The target was the large ribosomal subunit protein uL18 from Candidatus Berkelbacteria, possibly just one domain of it: MTALERRMRIKTKLRHTVVGDAKRPRLTVFRSLNQVYAQLIDDATGKTLVAANSLKSSGSLSLKAKAVGTEIAKLAKDAKISTAVFDRAGFAYSGAVKALCEAAREAGLKI

The starting nanobody, numbered sequentially along its chain, was: EVQLVESGGGVVQPGGSLRLSCVASRIIISNYYMAWYRQTPGNQRDWLATILTSGDTDYADSVKGRFTVSRDNAKNTVYLQMNSLRPEDTALYYCRDLSGYYWGQGTLVTVSS

Predicted complex (target, then binder):
Amino acid sequence: MTALERRMRIKTKLRHTVVGDAKRPRLTVFRSLNQVYAQLIDDATGKTLVAANSLKSSGSLSLKAKAVGTEIAKLAKDAKISTAVFDRAGFAYSGAVKALCEAAREAGLKI
Amino acid sequence: EVQLVESGGGVVQPGGSLRLSCVASRIIISNYYMAWYRQTPGNQRDWLATILTSGDTDYADSVKGRFTVSRDNAKNTVYLQMNSLRPEDTALYYCRDLSGYYWGQGTLVTVSS
């Protein structure tokens, strides 16, 4: 009881400090060991507006991240989304997360 | 506010199977990447599996071939089917929408002879 209950005492945080909407959605990222995911979220409706991932890509995590960043920016443009507020979702802004964000910027998404 | 309630944990013998459930409220799970994690004592939460909005899935190497993530959109529920369980799978299991910061209480799985 006590040892497991202590480990279970992971505090519920406020959902997040970064909030997006339909005009400036929240660009959130996730990195597994071998994959990266990106989503543009409208927090007002709770909907994902566009999303991209590396599941069917090959190469290094960095190359996957660049490809996902470029793709999410292209999808954003097609959905008439030009700006986003970045949410690194607890990951350091380095490595694949940085590569994704920089590629999205290079492809025209104002972050 | 959003709630994710995990259930289906219990005690099972090695080689056994369990199916975990994660019932969501205040969000429509088909609009989110949904994921399962687990946590053992003294360790960080480990990502196990994701089910994307498309229905495509991704797994950690440690569970690939043994665990299957699925969902039932009508019940707003995500499942984790766990087969060929090992003592190393003993953990507190959580579901989560991947875009959020919120963690539920989890459901305990114990694999022991």

Every structure and outcome here was computed, with no measured affinity behind it.

The first variant combined Y33W in CDR1 with D58E in CDR2, and predicted affinity increased. Trp33 lay against the target's Tyr37, Gln39 and Ala51, as the tyrosine had. Asp58 had hydrogen-bonded to target Tyr37; the longer Glu58 kept that bond, added one to Ser32 and reached Gln35. Although the binder's Leu98 lost contact with Tyr37, the broader ring or the longer reach may have more than compensated. This became the parent sequence.

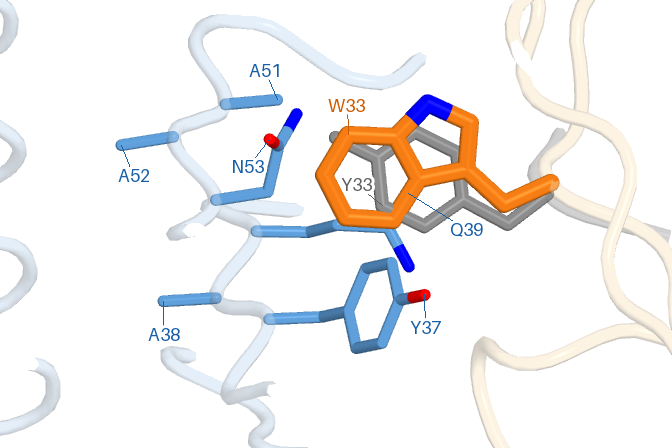
Y33W near Tyr37, Gln39 and Ala51, with the old side chain gray, the new one orange and target residues blue. Only one of the repeated predictions is pictured each time, with dashes for its possible hydrogen bonds; a bond that most other predictions lack is treated as absent in the text.

With R96I and S99I, both in CDR3, predicted affinity decreased. Arg96 had only grazed the target's Phe30, and Ile96 found no stable partner. Ile99 preserved the serine's backbone hydrogen bond to target Arg26 and its contact with Ile41, while the binder's Tyr101 gained a bond to the Val29 backbone. These contacts did not explain the decrease.

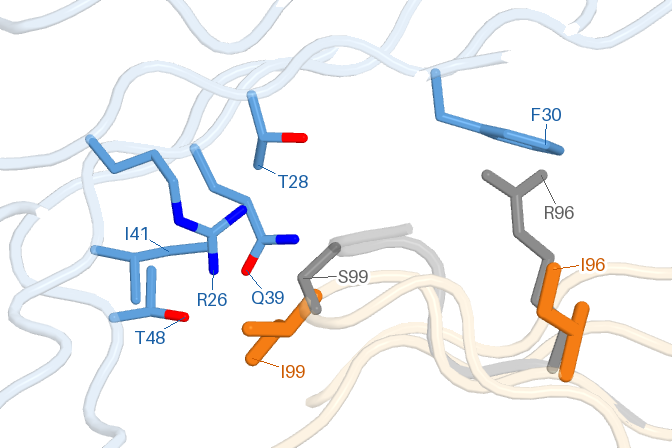
R96I and S99I with target Arg26, Phe30 and Ile41.

Next came Y32H and W33H in CDR1, and predicted affinity fell sharply. Tyr32 had hydrogen-bonded to the backbone of target Gly46, and Trp33 had covered Tyr37, Gln39 and Ala51. The variant could not be placed reliably, perhaps because the smaller, more polar rings covered these strands poorly.

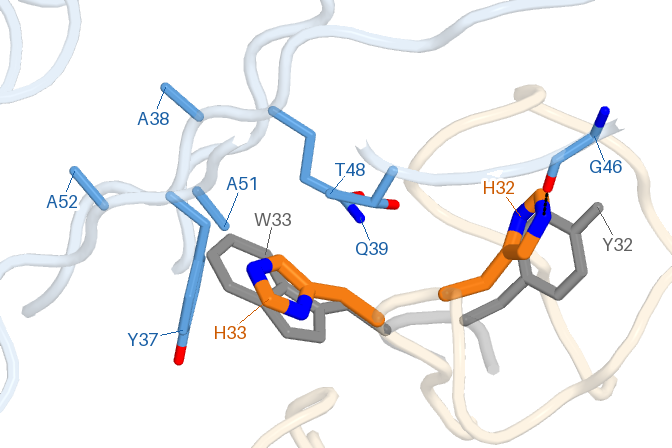
Y32H and W33H with target Tyr37, Gln39, Gly46 and Ala51.

Pairing T50M with L52H in CDR2 brought a large decrease in predicted affinity. Both original residues had rested on the target's Tyr37, with Leu52 also meeting Leu55. No trustworthy binding mode emerged, so either the longer methionine or the polar histidine could have disturbed this hydrophobic patch.

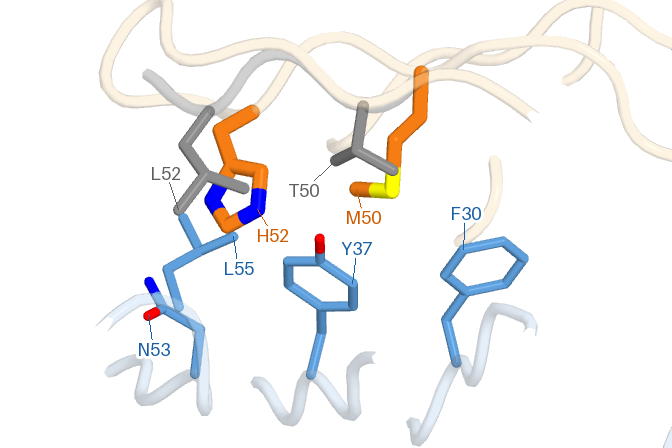
T50M and L52H with target Phe30, Tyr37 and Leu55.

D56N in CDR2 and Y101E in CDR3 together lowered predicted affinity steeply. Asp56 had merely brushed target Leu55 and Lys56, whereas Tyr101, in this model of the parent, bonded to Asp43 and the Val18 backbone. The variant's position was uncertain. A glutamate near the target's Asp43 and Asp87 might have been repelled.

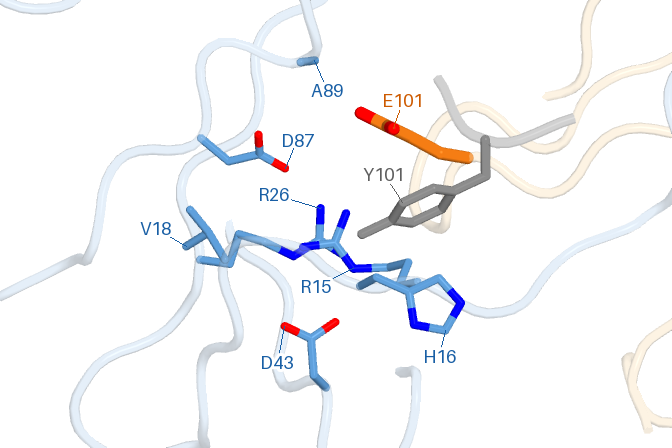
Y101E with target Val18, Asp43 and Asp87.

The single replacement T50L, in CDR2, increased predicted affinity greatly. Thr50 had touched only the target's Tyr37, but Leu50 met both Tyr37 and Phe30. A branched hydrocarbon of this length probably fitted these neighbouring strand aromatics better than a short, polar threonine. The binder's Arg45 and Asp56 also picked up contacts with target Thr12 and Leu55, respectively. This variant became the parent sequence.

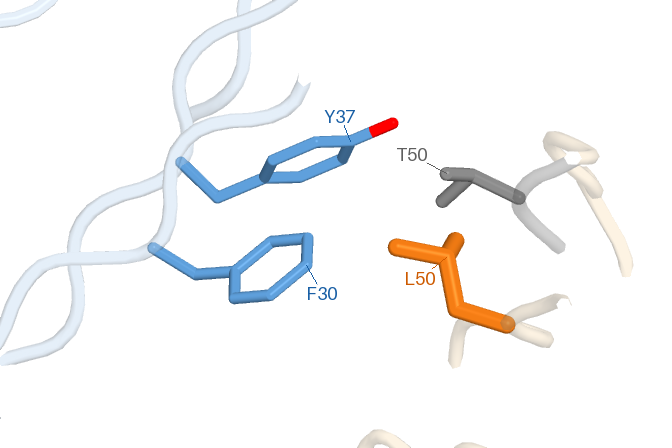
T50L with target Phe30 and Tyr37.

When L52W in CDR2 was combined with Y101H in CDR3, predicted affinity dropped substantially. Leu52 had lain against target Tyr37 and Leu55, while Tyr101 had met Leu14 and His16 and bonded to Asp87. No dependable complex was obtained. Tryptophan may have been too bulky, though the two effects could not be separated.

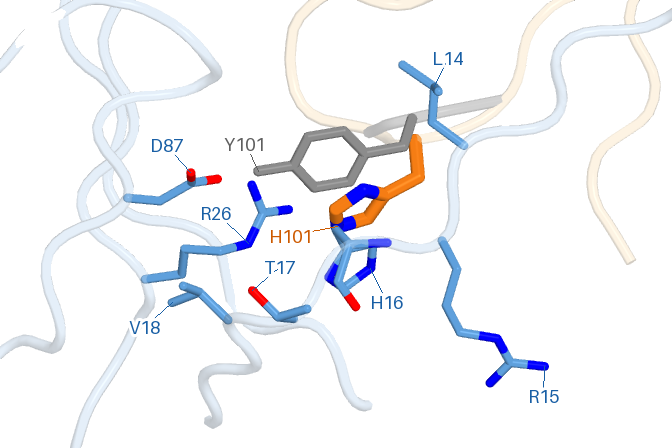
Y101H, laid onto the parent's pose, with target Leu14, His16 and Asp87.

Y32N in CDR1 with T57V in CDR2 left predicted affinity about the same. Asn32 gave up the tyrosine's hydrogen bond to target Gly46, and Val57 lost a faint contact with Leu55. The nanobody shifted, losing several contacts, including its Trp33 with target Ala51. Meanwhile its Tyr101 bonded to target Thr28 and its Tyr102 met Arg15, possibly offsetting the losses. The parent sequence was retained.

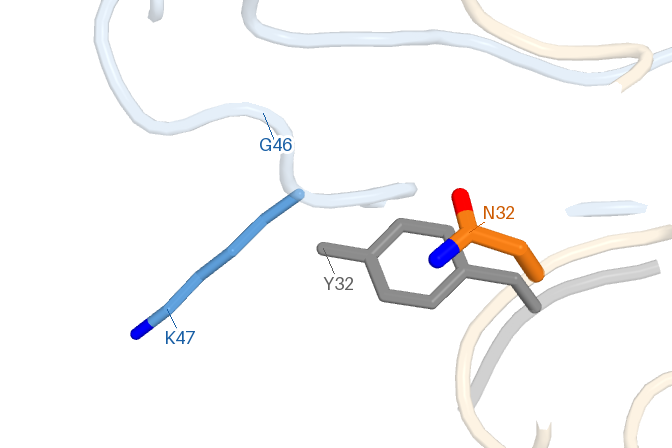
Y32N with target Gly46 and Lys47.

Predicted affinity increased with S99N and Y101H in CDR3. Asn99 kept the serine's backbone bond to target Arg26 and contact with Ile41, and added hydrogen bonds to Gln39 and Thr48. His101 left the tyrosine's partners Leu14 and His16, kept the bond to Asp87, and gained a bond to Thr28 and contact with Ala89. Amide and imidazole groups can both donate and accept hydrogen bonds, which probably suited these polar strand residues. The binder's Leu52 lost touch with target Leu55. Both replacements entered the parent sequence.

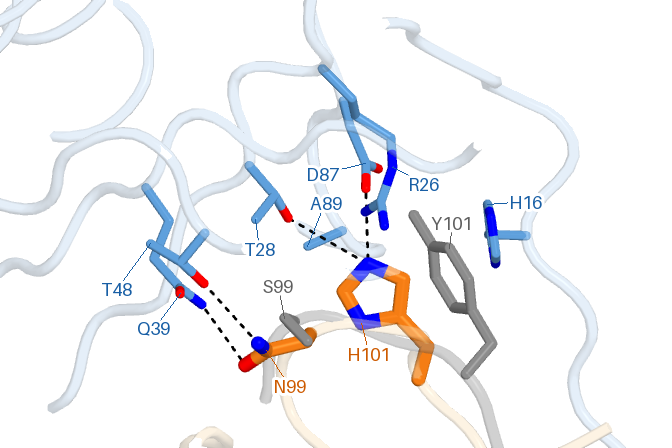
S99N and Y101H with target Arg26, Thr28, Gln39, Thr48 and Asp87.

A variant carrying L50V in CDR2 and L98R in CDR3 showed a large decrease in predicted affinity. Both leucines had pressed against the target's Phe30, and Leu50 against Tyr37 too. The resulting model was unreliable; shortening one side chain and charging the other plausibly weakened the hydrophobic cover over Phe30.

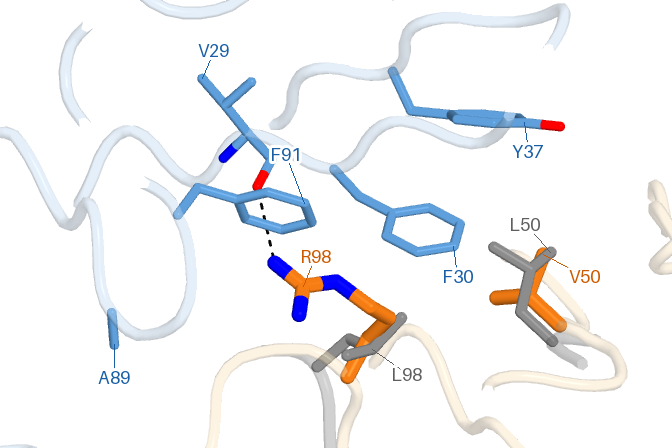
L50V and L98R with target Phe30 and Tyr37.

N31S in CDR1 left predicted affinity essentially unchanged. Asparagine and serine alike only skimmed the target's Thr48, suggesting that this position contributed little in the parent. Asn31 stayed.

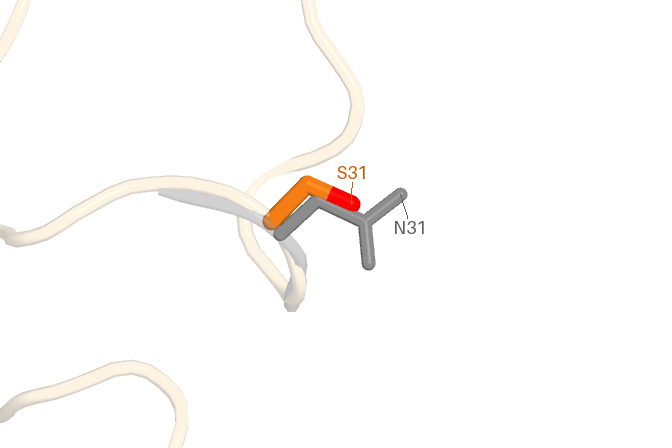
N31S, with no target residue close enough to be drawn.

After D56Y in CDR2, predicted affinity decreased markedly. Asp56 had touched the target's Leu55; Tyr56 kept that contact and added Tyr37, while the binder's Pro41 reached target Met8. The contacts did not account for the loss, a reminder that touching more of a target need not help.

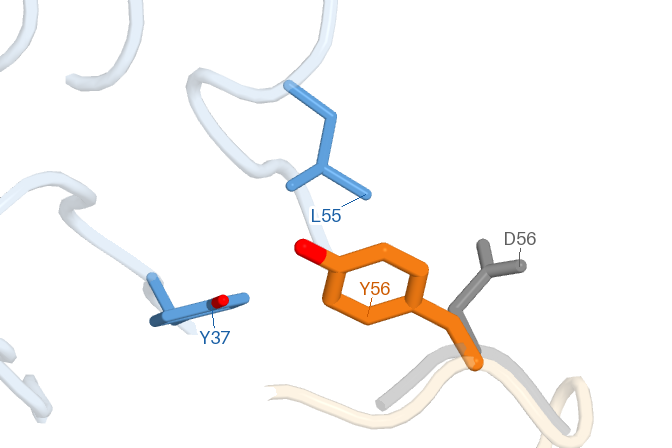
D56Y with target Tyr37 and Leu55.

Y32K in CDR1 and E58F in CDR2 produced a steep fall in predicted affinity. Tyr32 had bonded to the target's Gly46 backbone, and Glu58 to Ser32 and Tyr37. The variant had no well-defined placement. Since losing Tyr32 had been tolerated once, suspicion fell on phenylalanine, which cannot make glutamate's bonds, although lysine could also have contributed.

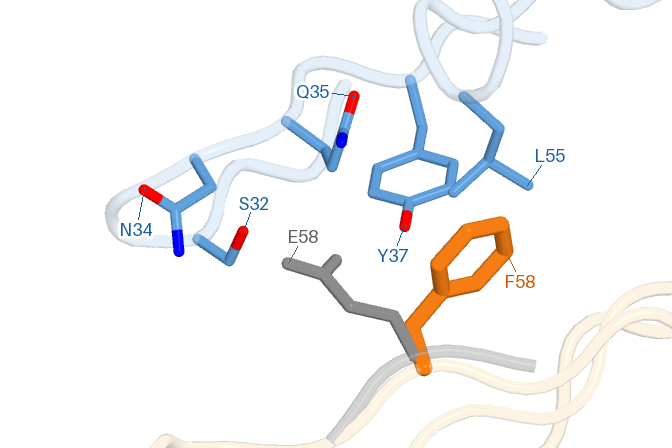
E58F, laid onto the parent's pose, with target Ser32, Gln35 and Tyr37.

L52S alone, in CDR2, decreased predicted affinity greatly. Leu52 had rested on the target's Tyr37, and with serine the complex could no longer be modelled with confidence. The small hydroxyl side chain probably could not replace leucine's nonpolar contact with the ring.

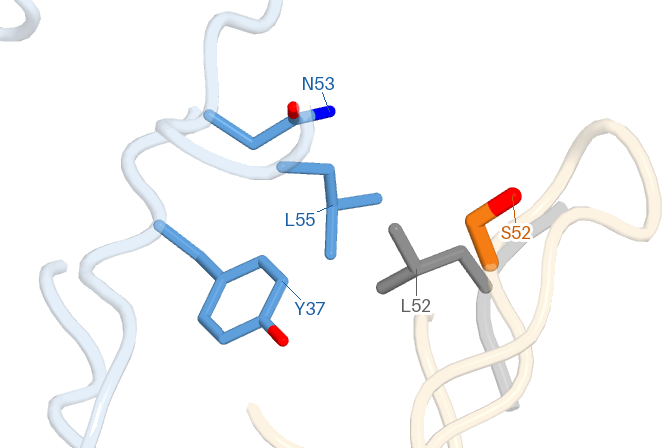
L52S with target Tyr37, Asn53 and Leu55.

Predicted affinity dropped sharply with L50K and D56R in CDR2. Leu50 had spanned target Phe30 and Tyr37, and Asp56 had met Leu55. No credible arrangement was found. Burying lysine against the aromatics would probably be costly, and arginine may have been unwelcome near the target's Lys56.

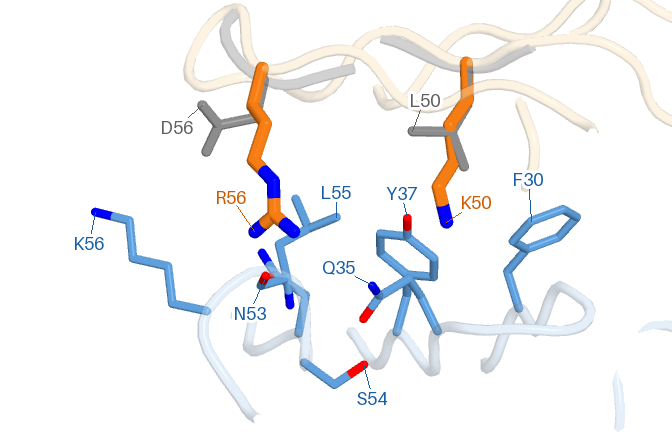
L50K and D56R, laid onto the parent's pose, with target Phe30, Tyr37, Leu55 and Lys56.

H101Q in CDR3 caused a large decrease in predicted affinity. His101 had bonded to target Thr28 and Asp87 and lain against Ala89, whereas Gln101 only brushed Arg15 and Arg26. Hydrogen-bonding ability alone was apparently insufficient; the ring may have held its polar atoms in the necessary positions.

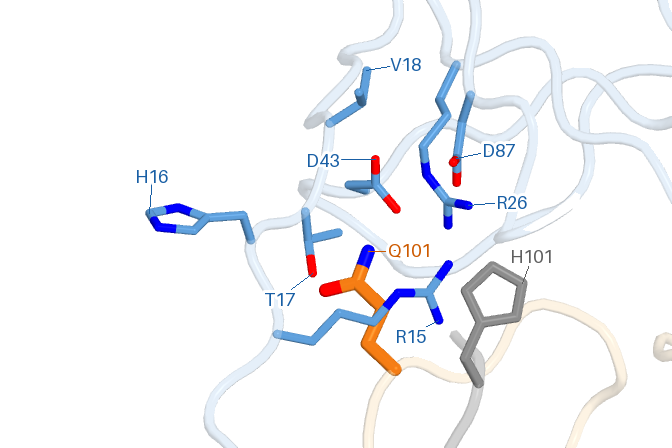
H101Q with target Arg15, Arg26 and Asp87.

With L52A and E58W in CDR2, predicted affinity fell a long way. Leu52 had leaned on the target's Tyr37, and Glu58 had bonded to Tyr37 and Ser32. The binding mode became uncertain, perhaps because the pair removed both nonpolar and polar support around that tyrosine.

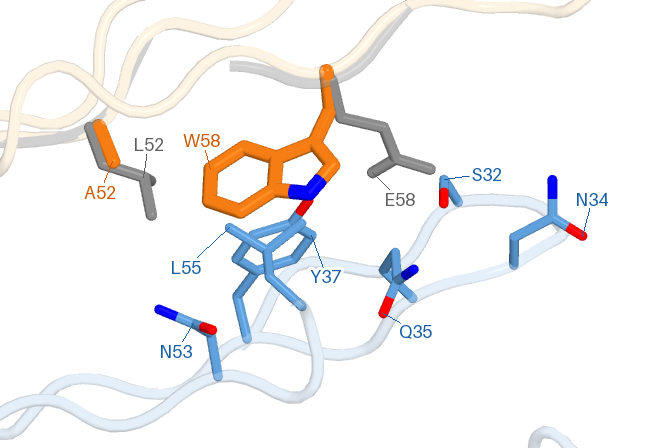
L52A and E58W, laid onto the parent's pose, with target Ser32, Tyr37 and Leu55.

H101N in CDR3 decreased predicted affinity. Asn101 lost the histidine's links to target Thr28, Asp87 and Ala89, and only grazed His16. As with glutamine, an amide seemed unable to stand in for the ring.

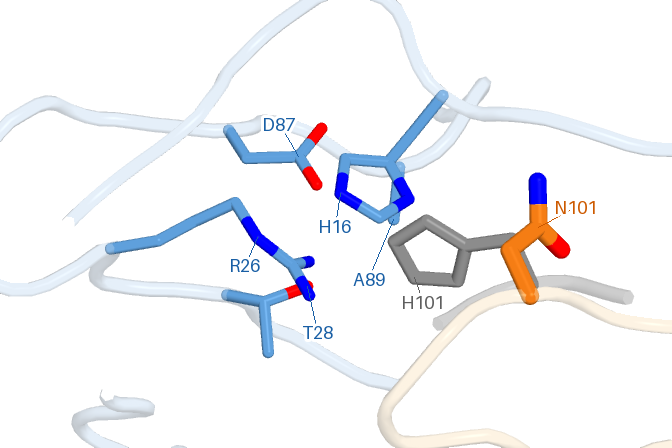
H101N with target His16, Thr28, Asp87 and Ala89.

The best design carried Y33W, T50L, D58E, S99N and Y101H, with a confidently modelled interface and a predicted affinity far above that of the start: EVQLVESGGGVVQPGGSLRLSCVASRIIISNYWMAWYRQTPGNQRDWLALILTSGDTEYADSVKGRFTVSRDNAKNTVYLQMNSLRPEDTALYYCRDLNGHYWGQGTLVTVSS

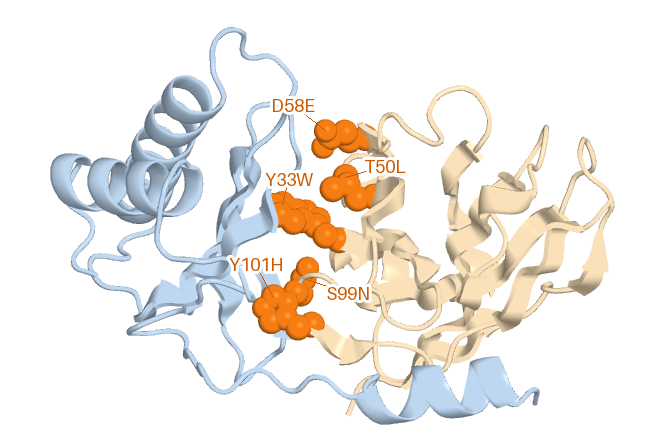
The final complex, with the target pale blue, the binder pale orange and side chains that differ from the start as orange spheres.

Overall, the predictions favored hydrophobic cover over the target's Phe30 and Tyr37. The binder supplied it with Trp33, framework Trp47 and leucines at 50, 52 and 98. Single replacements gave the clearest evidence, favoring leucine over threonine at 50 and over serine at 52.

Around that patch, the predictions favored well-placed hydrogen bonds: binder Glu58 to target Ser32 and Tyr37, Asn99 to Arg26, Gln39 and Thr48, and His101 to Thr28 and Asp87. Trp33, Glu58 and Asn99 arrived in pairs of replacements, so their individual benefits remained unresolved. Binder position 31 tolerated serine, and Tyr32's bond to target Gly46 appeared dispensable in one variant.

The predictions argued against serine at binder position 52, tyrosine in place of Asp56, and amides at 101. Less certainly, because these came in pairs, they disfavored positive charges at 50 or 98, other substitutes for the leucines at 50 and 52, aromatics at 58, and an acid at 101.